Designing an antibody against a periplasmic protein

A tryptophan on a beta strand is the most distinctive residue of this site, a broad aromatic ring among charged side chains, with a helix and several loops nearby. It belongs to the target, a periplasmic protein, of which the sequence here may be a single domain. The binder is an antibody Fv.

Target: MAAARVAFEANVDGREVWCSVSLDALNDHFGNNGTSSHDLLSAFEGGRVQIEEAARRALERNHGQSVELETNDFKTSRSM

Starting design: VH: EVKLVESGGGLVQPGGSRKLSCAASGFTFSDYHMAWVRQAPGKGPEWVAFINSNGNKKYYADTVTGRFTISRENAKNTLYLEMSSLRSEDTAMYYCARLPRGGSPPPVMDYWGQGTSVTVSS VL: DVVMTQTPLSLPVSLGDQASISCRSSQSLHLSGQPTYLHWYLQKPGQSPKLLIYKVSNRFSGVPDRFSGSGSGTDFTLKISRVEAEDLGVYFCSQTLVYPWTFGGGTKLEIK

Modelled complex:
Amino acid sequence: MAAARVAFEANVDGREVWCSVSLDALNDHFGNNGTSSHDLLSAFEGGRVQIEEAARRALERNHGQSVELETNDFKTSRSM
Amino acid sequence: EVKLVESGGGLVQPGGSRKLSCAASGFTFSDYHMAWVRQAPGKGPEWVAFINSNGNKKYYADTVTGRFTISRENAKNTLYLEMSSLRSEDTAMYYCARLPRGGSPPPVMDYWGQGTSVTVSS
Amino acid sequence: DVVMTQTPLSLPVSLGDQASISCRSSQSLHLSGQPTYLHWYLQKPGQSPKLLIYKVSNRFSGVPDRFSGSGSGTDFTLKISRVEAEDLGVYFCSQTLVYPWTFGGGTKLEIK
């Protein structure tokens, strides 16, 4: 099964490009513990700023073309 | 003119396999994401699978995960759906559809092929 | 999954009438500052679906202006201001906000 995802638009230099972010990324980085569509959308709203920033960086690497964000597209901090 | 032509359908026994093809023309195939959607008789469409423009991201409906594989050959302008372990509930018209990769159009299937019929019957 | 429910299932009309088709989603499709990914398709007899309206109210290329879409949240409407014979077929709403993408069960527009 494909993981659940949320579609959204990101802005790159005045141009709107559709993107998506996976359930796994929302779980790993924004505290989503549920699997319902409501929980997924709530996690998206809570992580909105970070998701949009990750999209901007990924779009720049992808020459302004739509991206499907995964867990690895977000900054992680691991204390060793 | 955007054109999508599916082929490879037909009658197949339960547990059998099929490989569907979708030939694309009239647009730069490698610039578009693609999807397969199926429609059982008298029912609404059901999304089956998605593949992004370069083929490195693939997503499947729960009803087909582990049994179906979407793929594409951009050099041949062709999209594929390999189906295995077929069941009677897989009986449907199978359409390929394209999605814009970038720009202002949303994630929506803007053009669909005419479909190829798959019938799973013992 | 987001369930899309269409009403009515069948809509008989006379040519020239206004037609109105409803689509309700099992959860809100609204995200602050984002477009609403609710779309409409027409499947004419013997044909594959064709995109009519995307993002609630935007007509796709070549779609006549007698088609209009509206709504927000969970409630959406497709209107046809003056039904023509070429408009008959089955209308589907669809959401692409959340995977898996889902479709309504359809509304059959019939000309009497």
């Amino acid at each position: 099964m494909a993981a659940a995802r949320v579609a959204f638009e990101a802005n790159v230099d005045g141009r709107e490009v559709w993107c998506s972010v996976s359930l796994d990324a929302l779980n790993d980085h924004f505290g989503n513990n549920g699997t319902s569509s409501h929980d997924l959308l709530s996690a998206f709203e809570g992580g909105r700023v970070q998701i949009e920033e990750a999209a901007r960086r990924a779009l720049e690497r992808n020459h302004g073309q739509s991206v499907e964000l995964e867990t690895n597209d977000f900054k992680t901090s691991r204390s060793m | 003119e955007v054109k999508l032509v599916e082929s490879g359908g037909g009658l197949v026994q339960p547990g059998g396999s099929r490989k569907l093809s979708c030939a694309a023309s009239g647009f730069t195939f490698s610039d578009y994401h693609m999807a397969w959607v199926r429609q059982a008789p008298g029912k609404g469409p059901e999304w089956v699978a998605f593949i992004n423009s370069n083929g490195n991201k693939k997503y499947y409906a729960d009803t087909v995960t582990g049994r179906f594989t979407i793929s594409r050959e951009n050099a041949k302008n062709t999209l594929y759906l390999e189906m295995s372990s077929l069941r009677s509930e897989d009986t449907a018209m199978y359409y390929c559809a394209r999605l814009p990769r970038g720009g202002s159009p949303p994630p929506v299937m803007d053009y669909w092929g005419q479909g190829t019929s798959v019938t799973v019957s013992s | 999954d987001v369930v899309m429910t269409q009403t009515p299932l069948s809509l008989p009309v006379s040519l020239g009438d206004q037609a109105s088709i409803s689509c309700r989603s099992s959860q809100s499709l609204h995200l602050s500052g984002q477009p609403t990914y609710l779309h409409w398709y027409l499947q004419k007899p013997g044909q594959s679906p064709k995109l009519l309206i995307y993002k609630v109210s935007n007509r796709f290329s070549g779609v006549p202006d007698r088609f209009s879409g509206s709504g927000s949240g969970t409630d959406f409407t497709l209107k046809i201001s003056r039904v023509e014979a070429e408009d008959l077929g089955v209308y589907f709403c669809s959401q692409t906000l959340v995977y898996p993408w889902t479709f309504g069960g359809g509304t059959k527009l019939e000309i009497k």

The structures are predictions, and every verdict on binding is computed from them rather than measured. Antibody residues carry H: or L: for the heavy or light chain, numbered sequentially along each; target residues have no prefix. Each candidate is compared with the template, the best design so far.

Problem: L:Gln34 in CDR-L1 lies against Phe8 and Glu9 and hydrogen bonds to the Glu9 backbone. L:Tyr99 in CDR-L3 touches Ala4 and Arg5, pairing backbones with the latter. What does L:Q34W + L:Y99V do?

Solution: The model rates it about the same, so the template stays. L:Trp34 loses the hydrogen bond but reaches Arg48 and Glu52, and L:Val99 keeps the backbone pairing. Gains and losses may cancel.

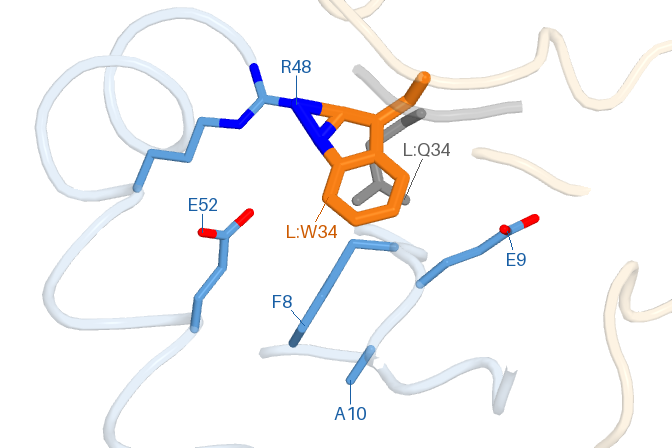
L:Q34W near Phe8, Glu9, Arg48 and Glu52, with the old side chain gray, the new one orange and target residues blue. Dashes in these pictures mark polar contacts in a single prediction; the text follows the consensus of the predictions, so the two can differ.

Problem: H:Gly103 in CDR-H3 only grazes Glu16, Val17 and Trp18, and H:Ser104 brushes Glu16. How does H:G103Y + H:S104F fare?

Solution: It is computed to be unfavorable and is dropped. The model cannot place this candidate confidently, so no contacts explain the result. Adjacent aromatic rings may be hard for this loop to accommodate.

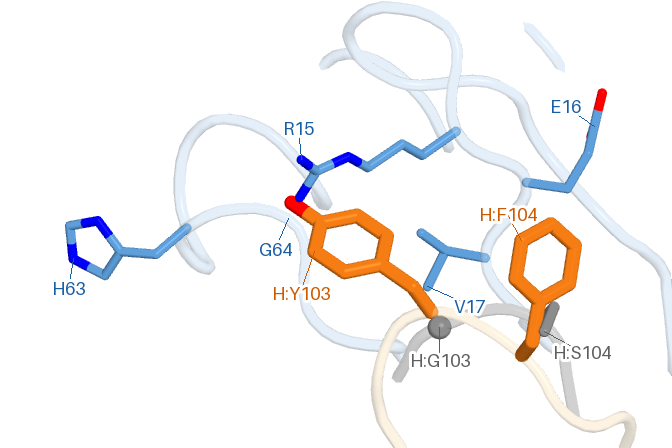
H:G103Y + H:S104F with Arg15, Glu16 and Val17.

Problem: What about H:G103Y + L:Q34M, which replaces that same glycine and the glutamine lying on Phe8 and Glu9?

Solution: Predicted binding is essentially unchanged, and the template stands. H:Tyr103 pairs its backbone with that of Trp18, while L:Met34 touches Phe8 and Arg48. Tyrosine seems tolerable here, which points to H:Phe104, or the two rings together, as the earlier difficulty.

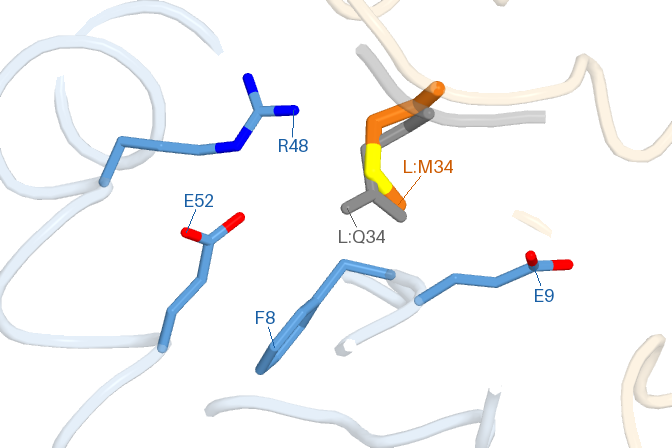
L:Q34M beside Phe8, Glu9, Arg48 and Glu52.

Problem: H:Arg101 in CDR-H3 rests against Gln65. What follows from H:R101P?

Solution: By the model, this candidate is more likely to bind, and it becomes the template. H:Pro101 has no lasting target contact, although H:Lys57 now leans on Glu68. Proline restricts the backbone, so the benefit may come from holding CDR-H3 in a useful shape.

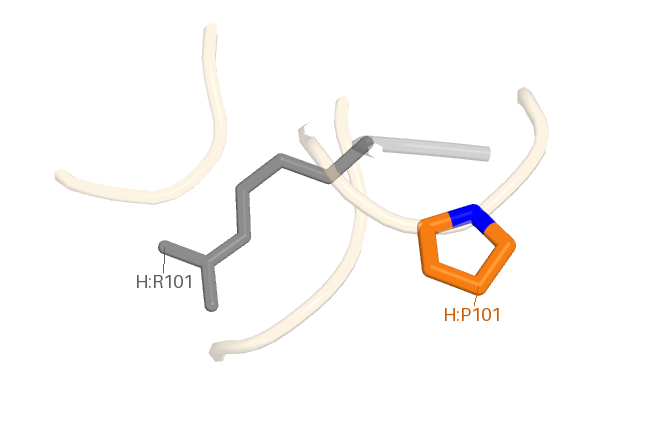
H:R101P, with the old binder laid onto the new pose and no target residue close enough to draw.

Problem: H:His33 in CDR-H1 touches Trp18 and hydrogen bonds to Ser66. L:Leu31 in CDR-L1 sits against Leu41, Phe44 and Glu45 on the helix. What is the effect of H:H33N + L:L31Q?

Solution: Binding is predicted to be less likely, and neither mutation is kept. H:Asn33 retains the Ser66 bond but leaves Trp18, and L:Gln31 trades the helix for a hydrogen bond to the Ala7 backbone. A polar amide is probably a poor partner for that greasy patch, though either mutation could be responsible.

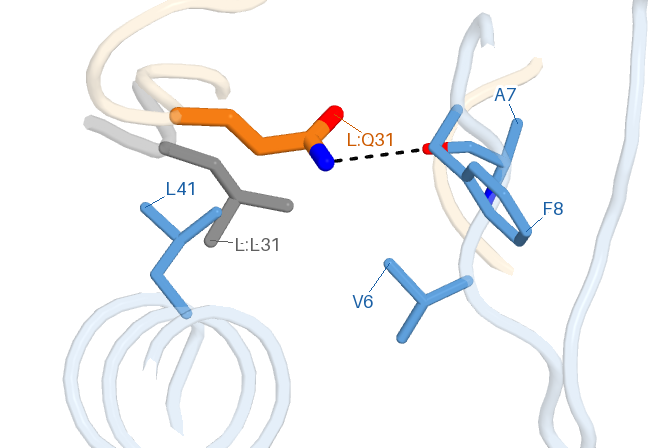
L:L31Q near Val6, Ala7, Phe8 and Leu41, with the old binder laid onto the new pose.

Problem: In the template, H:Pro105 of CDR-H3 lies on Glu9 and Glu16, while L:Tyr37 of CDR-L1 touches Ala7 and hydrogen bonds to Glu9. Where does H:P105N + L:Y37R lead?

Solution: The computed result is a draw, so the template is retained. L:Arg37 forms a salt bridge with Glu9 and a hydrogen bond to the Phe8 backbone, but H:Asn105 makes no steady contact. The new charge pair may just offset the lost proline packing.

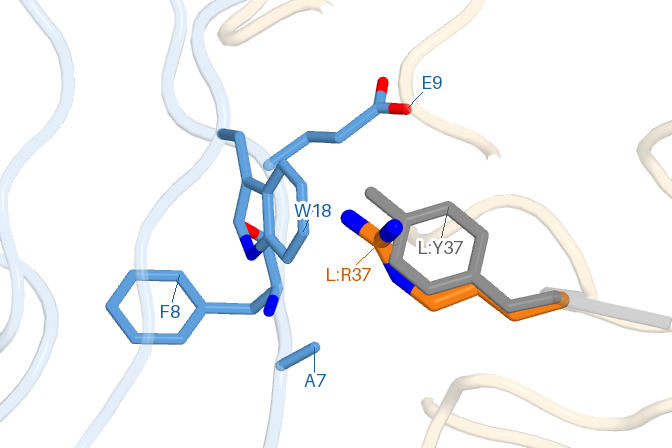
L:Y37R among Ala7, Phe8, Glu9 and Trp18.

Problem: H:His33 meets Trp18 and Ser66, and L:Val98 in CDR-L3 touches Leu41. What happens with H:H33Y + L:V98I?

Solution: The pair is computed to be favorable and is carried forward. H:Tyr33 lies against both Trp18 and Ser66 and bonds to the Ser66 backbone. L:Ile98 stays on Leu41 with a little more hydrocarbon. Either could improve the fit, and their shares cannot be separated.

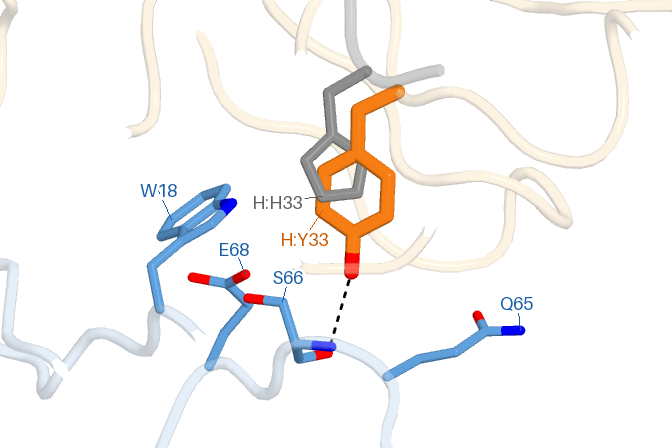
H:H33Y with Trp18, Gln65, Ser66 and Glu68.

Problem: H:Pro107 in CDR-H3 rests on Trp18, and L:Ile98 on Leu41. How does the model judge H:P107L + L:I98W?

Solution: As far less likely to bind, so the template stays. No reliable pose emerges, leaving the cause uncertain. Leucine may loosen the loop beside Trp18, or tryptophan may be too bulky against the helix.

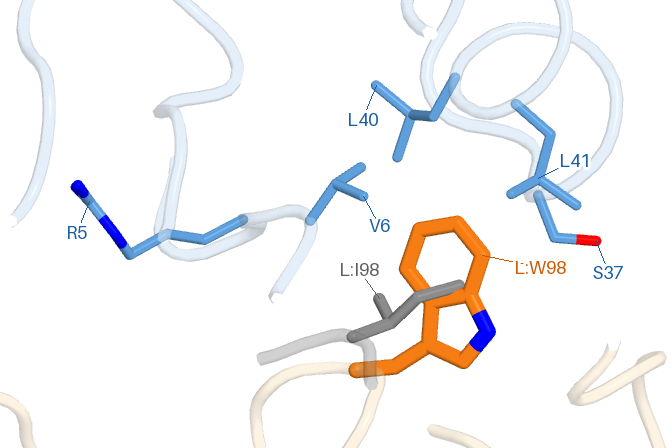
L:I98W near Arg5, Val6, Ser37, Leu40 and Leu41.

Problem: L:Leu31 contacts Leu41, Phe44 and Glu45. L:Tyr99 now touches Arg5 and Ser20, still pairing backbones with Arg5. What comes of L:L31F + L:Y99R?

Solution: The model finds it favorable, making it the new template. L:Phe31 spans Val6 and Phe8 on the strand and Leu41 and Phe44 on the helix, a hydrophobic cluster well suited to a ring. L:Arg99 keeps the backbone pairing and adds a salt bridge to Glu68, despite the like charge of Arg5 nearby. Both plausibly contribute.

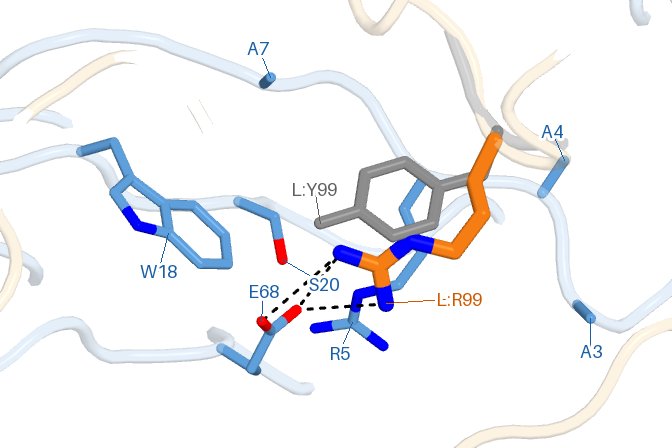
L:Y99R with Arg5, Trp18, Ser20 and Glu68.

Problem: H:Ser104 now just skims Trp18. What does H:S104R do?

Solution: The prediction hardly moves, and serine stays. H:Arg104 only brushes Glu16 and Trp18 and forms no salt bridge. An opposite charge in the neighborhood is apparently not enough.

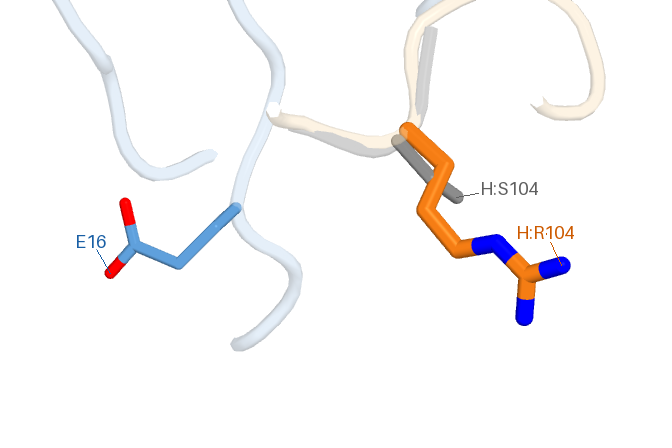
H:S104R next to Glu16.

Problem: H:Gly103 pairs backbones with Trp18 in this template, and L:Arg99 bridges to Glu68 while lying along Arg5. How does H:G103L + L:R99Y compare?

Solution: It is less likely to bind, by the model, and is set aside. H:Leu103 touches Arg15 but loses the Trp18 pairing, and H:Phe50 and H:Pro105 lose their packing too. L:Tyr99 holds on to Arg5 but cannot make the salt bridge. Either set of losses could account for the decline.

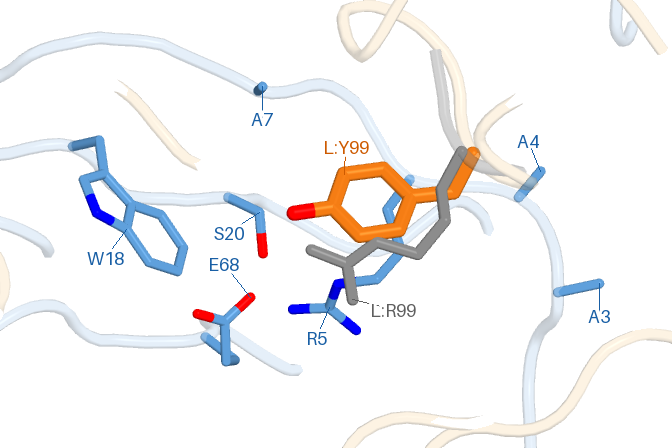
L:R99Y with Ala4, Arg5, Ser20 and Glu68.

Problem: H:Tyr33 covers Trp18 and Ser66, bonding to the Ser66 backbone, and L:Tyr37 touches Ala7 and bonds to Glu9. What is the verdict on H:Y33W + L:Y37S?

Solution: Unfavorable, as computed, so both tyrosines remain. H:Trp33 extends to Glu68 but lacks the Ser66 bond, and H:Phe50 comes off Trp18. L:Ser37 seems too short to hold the target. Each position gives up a hydrogen bond, which may outweigh the added ring surface.

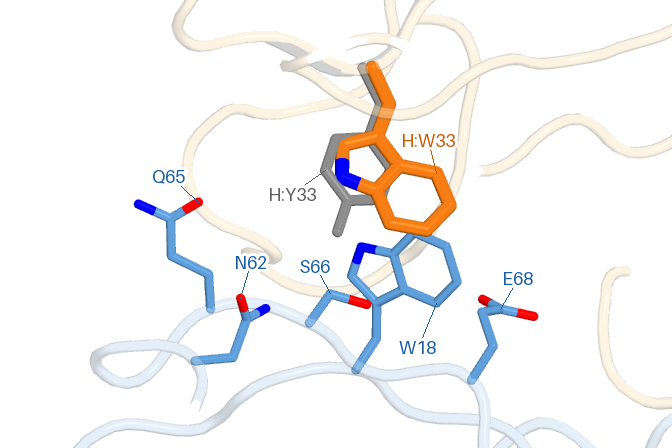
H:Y33W near Trp18, Gln65, Ser66 and Glu68.

Problem: Take H:Tyr33 again, with its hold on Trp18 and Ser66. What does H:Y33D do alone?

Solution: It makes binding more likely in the model and joins the template. H:Asp33 leaves Trp18 but hydrogen bonds to Ser66. In CDR-H2, H:Ser53 gains a bond to Gln65, and H:Lys57 bonds to the Glu68 backbone and forms a salt bridge with Glu70. A smaller residue may let that loop settle closer. If so, the similar-sized asparagine may have been held back by its partner L:L31Q, or by lacking a charge.

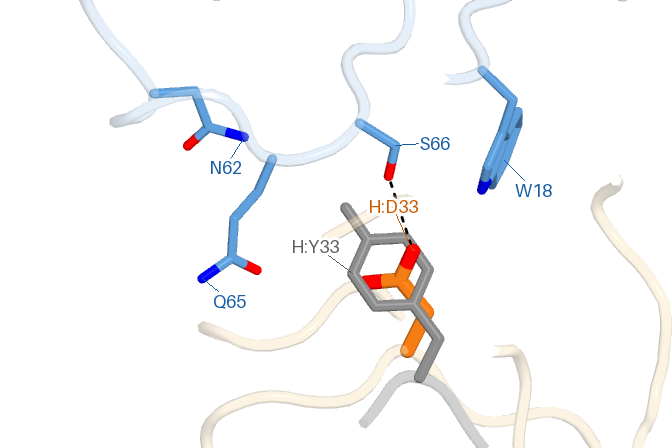
H:Y33D with Trp18, Asn62, Gln65 and Ser66.

Problem: L:Gln27 in CDR-L1 touches Ser36 and Ser37 and bonds to the Ser37 backbone. L:Ile98 now nestles against Val6, Ser37 and Leu40. What results from L:Q27N + L:I98D?

Solution: The candidate is computed to be strongly unfavorable and is discarded. Its pose is too uncertain to read contacts from. Burying a carboxylate beside Val6 and Leu40 would be costly, and the shorter asparagine might not reach Ser37.

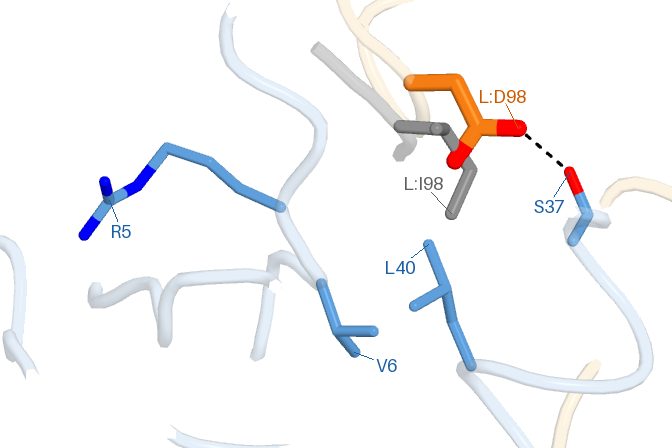
L:I98D beside Arg5, Val6, Ser37 and Leu40.

Problem: H:Gly103 still pairs its backbone with Trp18. What does H:G103L do by itself?

Solution: Binding becomes much less likely, by the model, and glycine stays. H:Leu103 loses the pairing and only grazes the strand and Gly64. H:Gly102 loses its bond to Arg15, and H:Phe50 leaves Trp18. Since tyrosine made the pairing in an earlier template, size alone is an unlikely cause; leucine seems to shift the loop off the strand. This mutation may also explain the decline with H:G103L + L:R99Y.

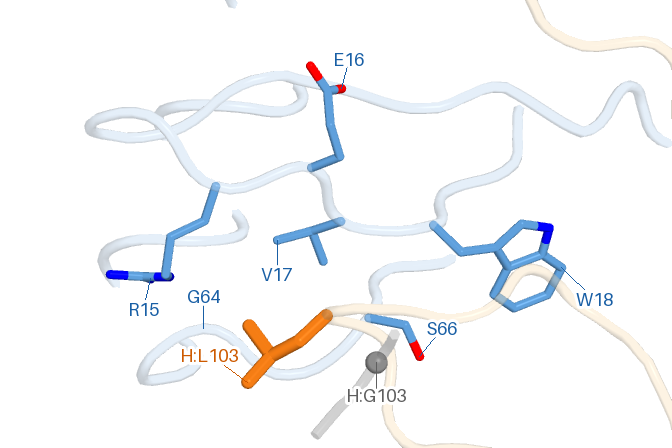
H:G103L near Arg15, Glu16, Val17, Trp18 and Gly64.

The best design overall is the template completed by H:Y33D. Relative to the start, it carries H:H33D + H:R101P + L:L31F + L:V98I + L:Y99R. Its modelled interface is confident, and it is predicted to be far more likely to bind.

Final design: VH: EVKLVESGGGLVQPGGSRKLSCAASGFTFSDYDMAWVRQAPGKGPEWVAFINSNGNKKYYADTVTGRFTISRENAKNTLYLEMSSLRSEDTAMYYCARLPPGGSPPPVMDYWGQGTSVTVSS VL: DVVMTQTPLSLPVSLGDQASISCRSSQSLHFSGQPTYLHWYLQKPGQSPKLLIYKVSNRFSGVPDRFSGSGSGTDFTLKISRVEAEDLGVYFCSQTLIRPWTFGGGTKLEIK

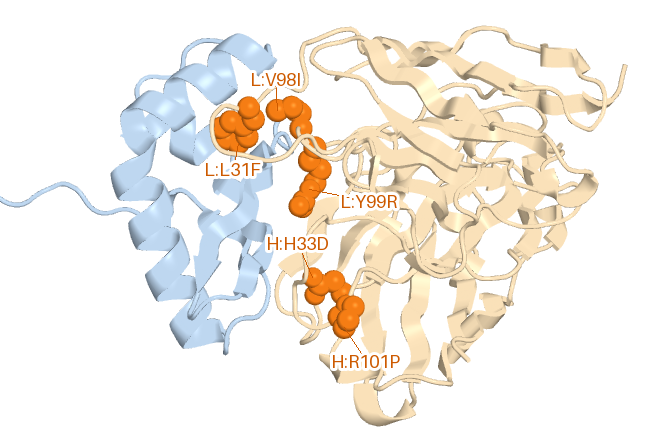
The whole final complex, with the target pale blue, the binder pale orange and side chains that differ from the start as orange spheres.

On this target, the predictions favor backbone hydrogen bonds along the strands: H:Gly103 with Trp18, L:Leu97 with Ala7 and L:Arg99 with Arg5. They favor proline at H:101, with H:Phe50 and H:Pro107 covering Trp18. The hydrophobic patch between strand and helix suits phenylalanine at L:31 and a medium aliphatic residue such as isoleucine at L:98, although both arrived with partner mutations.

Around that core, the predictions favor polar partners: aspartate at H:33 for Ser66, arginine at L:99 for Glu68, lysines at H:57 and L:55 for Glu70 and Glu9, and a long hydrogen bond donor at L:37, also for Glu9. The clearest thing to avoid is leucine at H:103. Paired mutations also argue, less directly, against a polar residue at L:31, a bulky or acidic one at L:98, a short one at L:37, and adjacent aromatic rings at H:103 and H:104.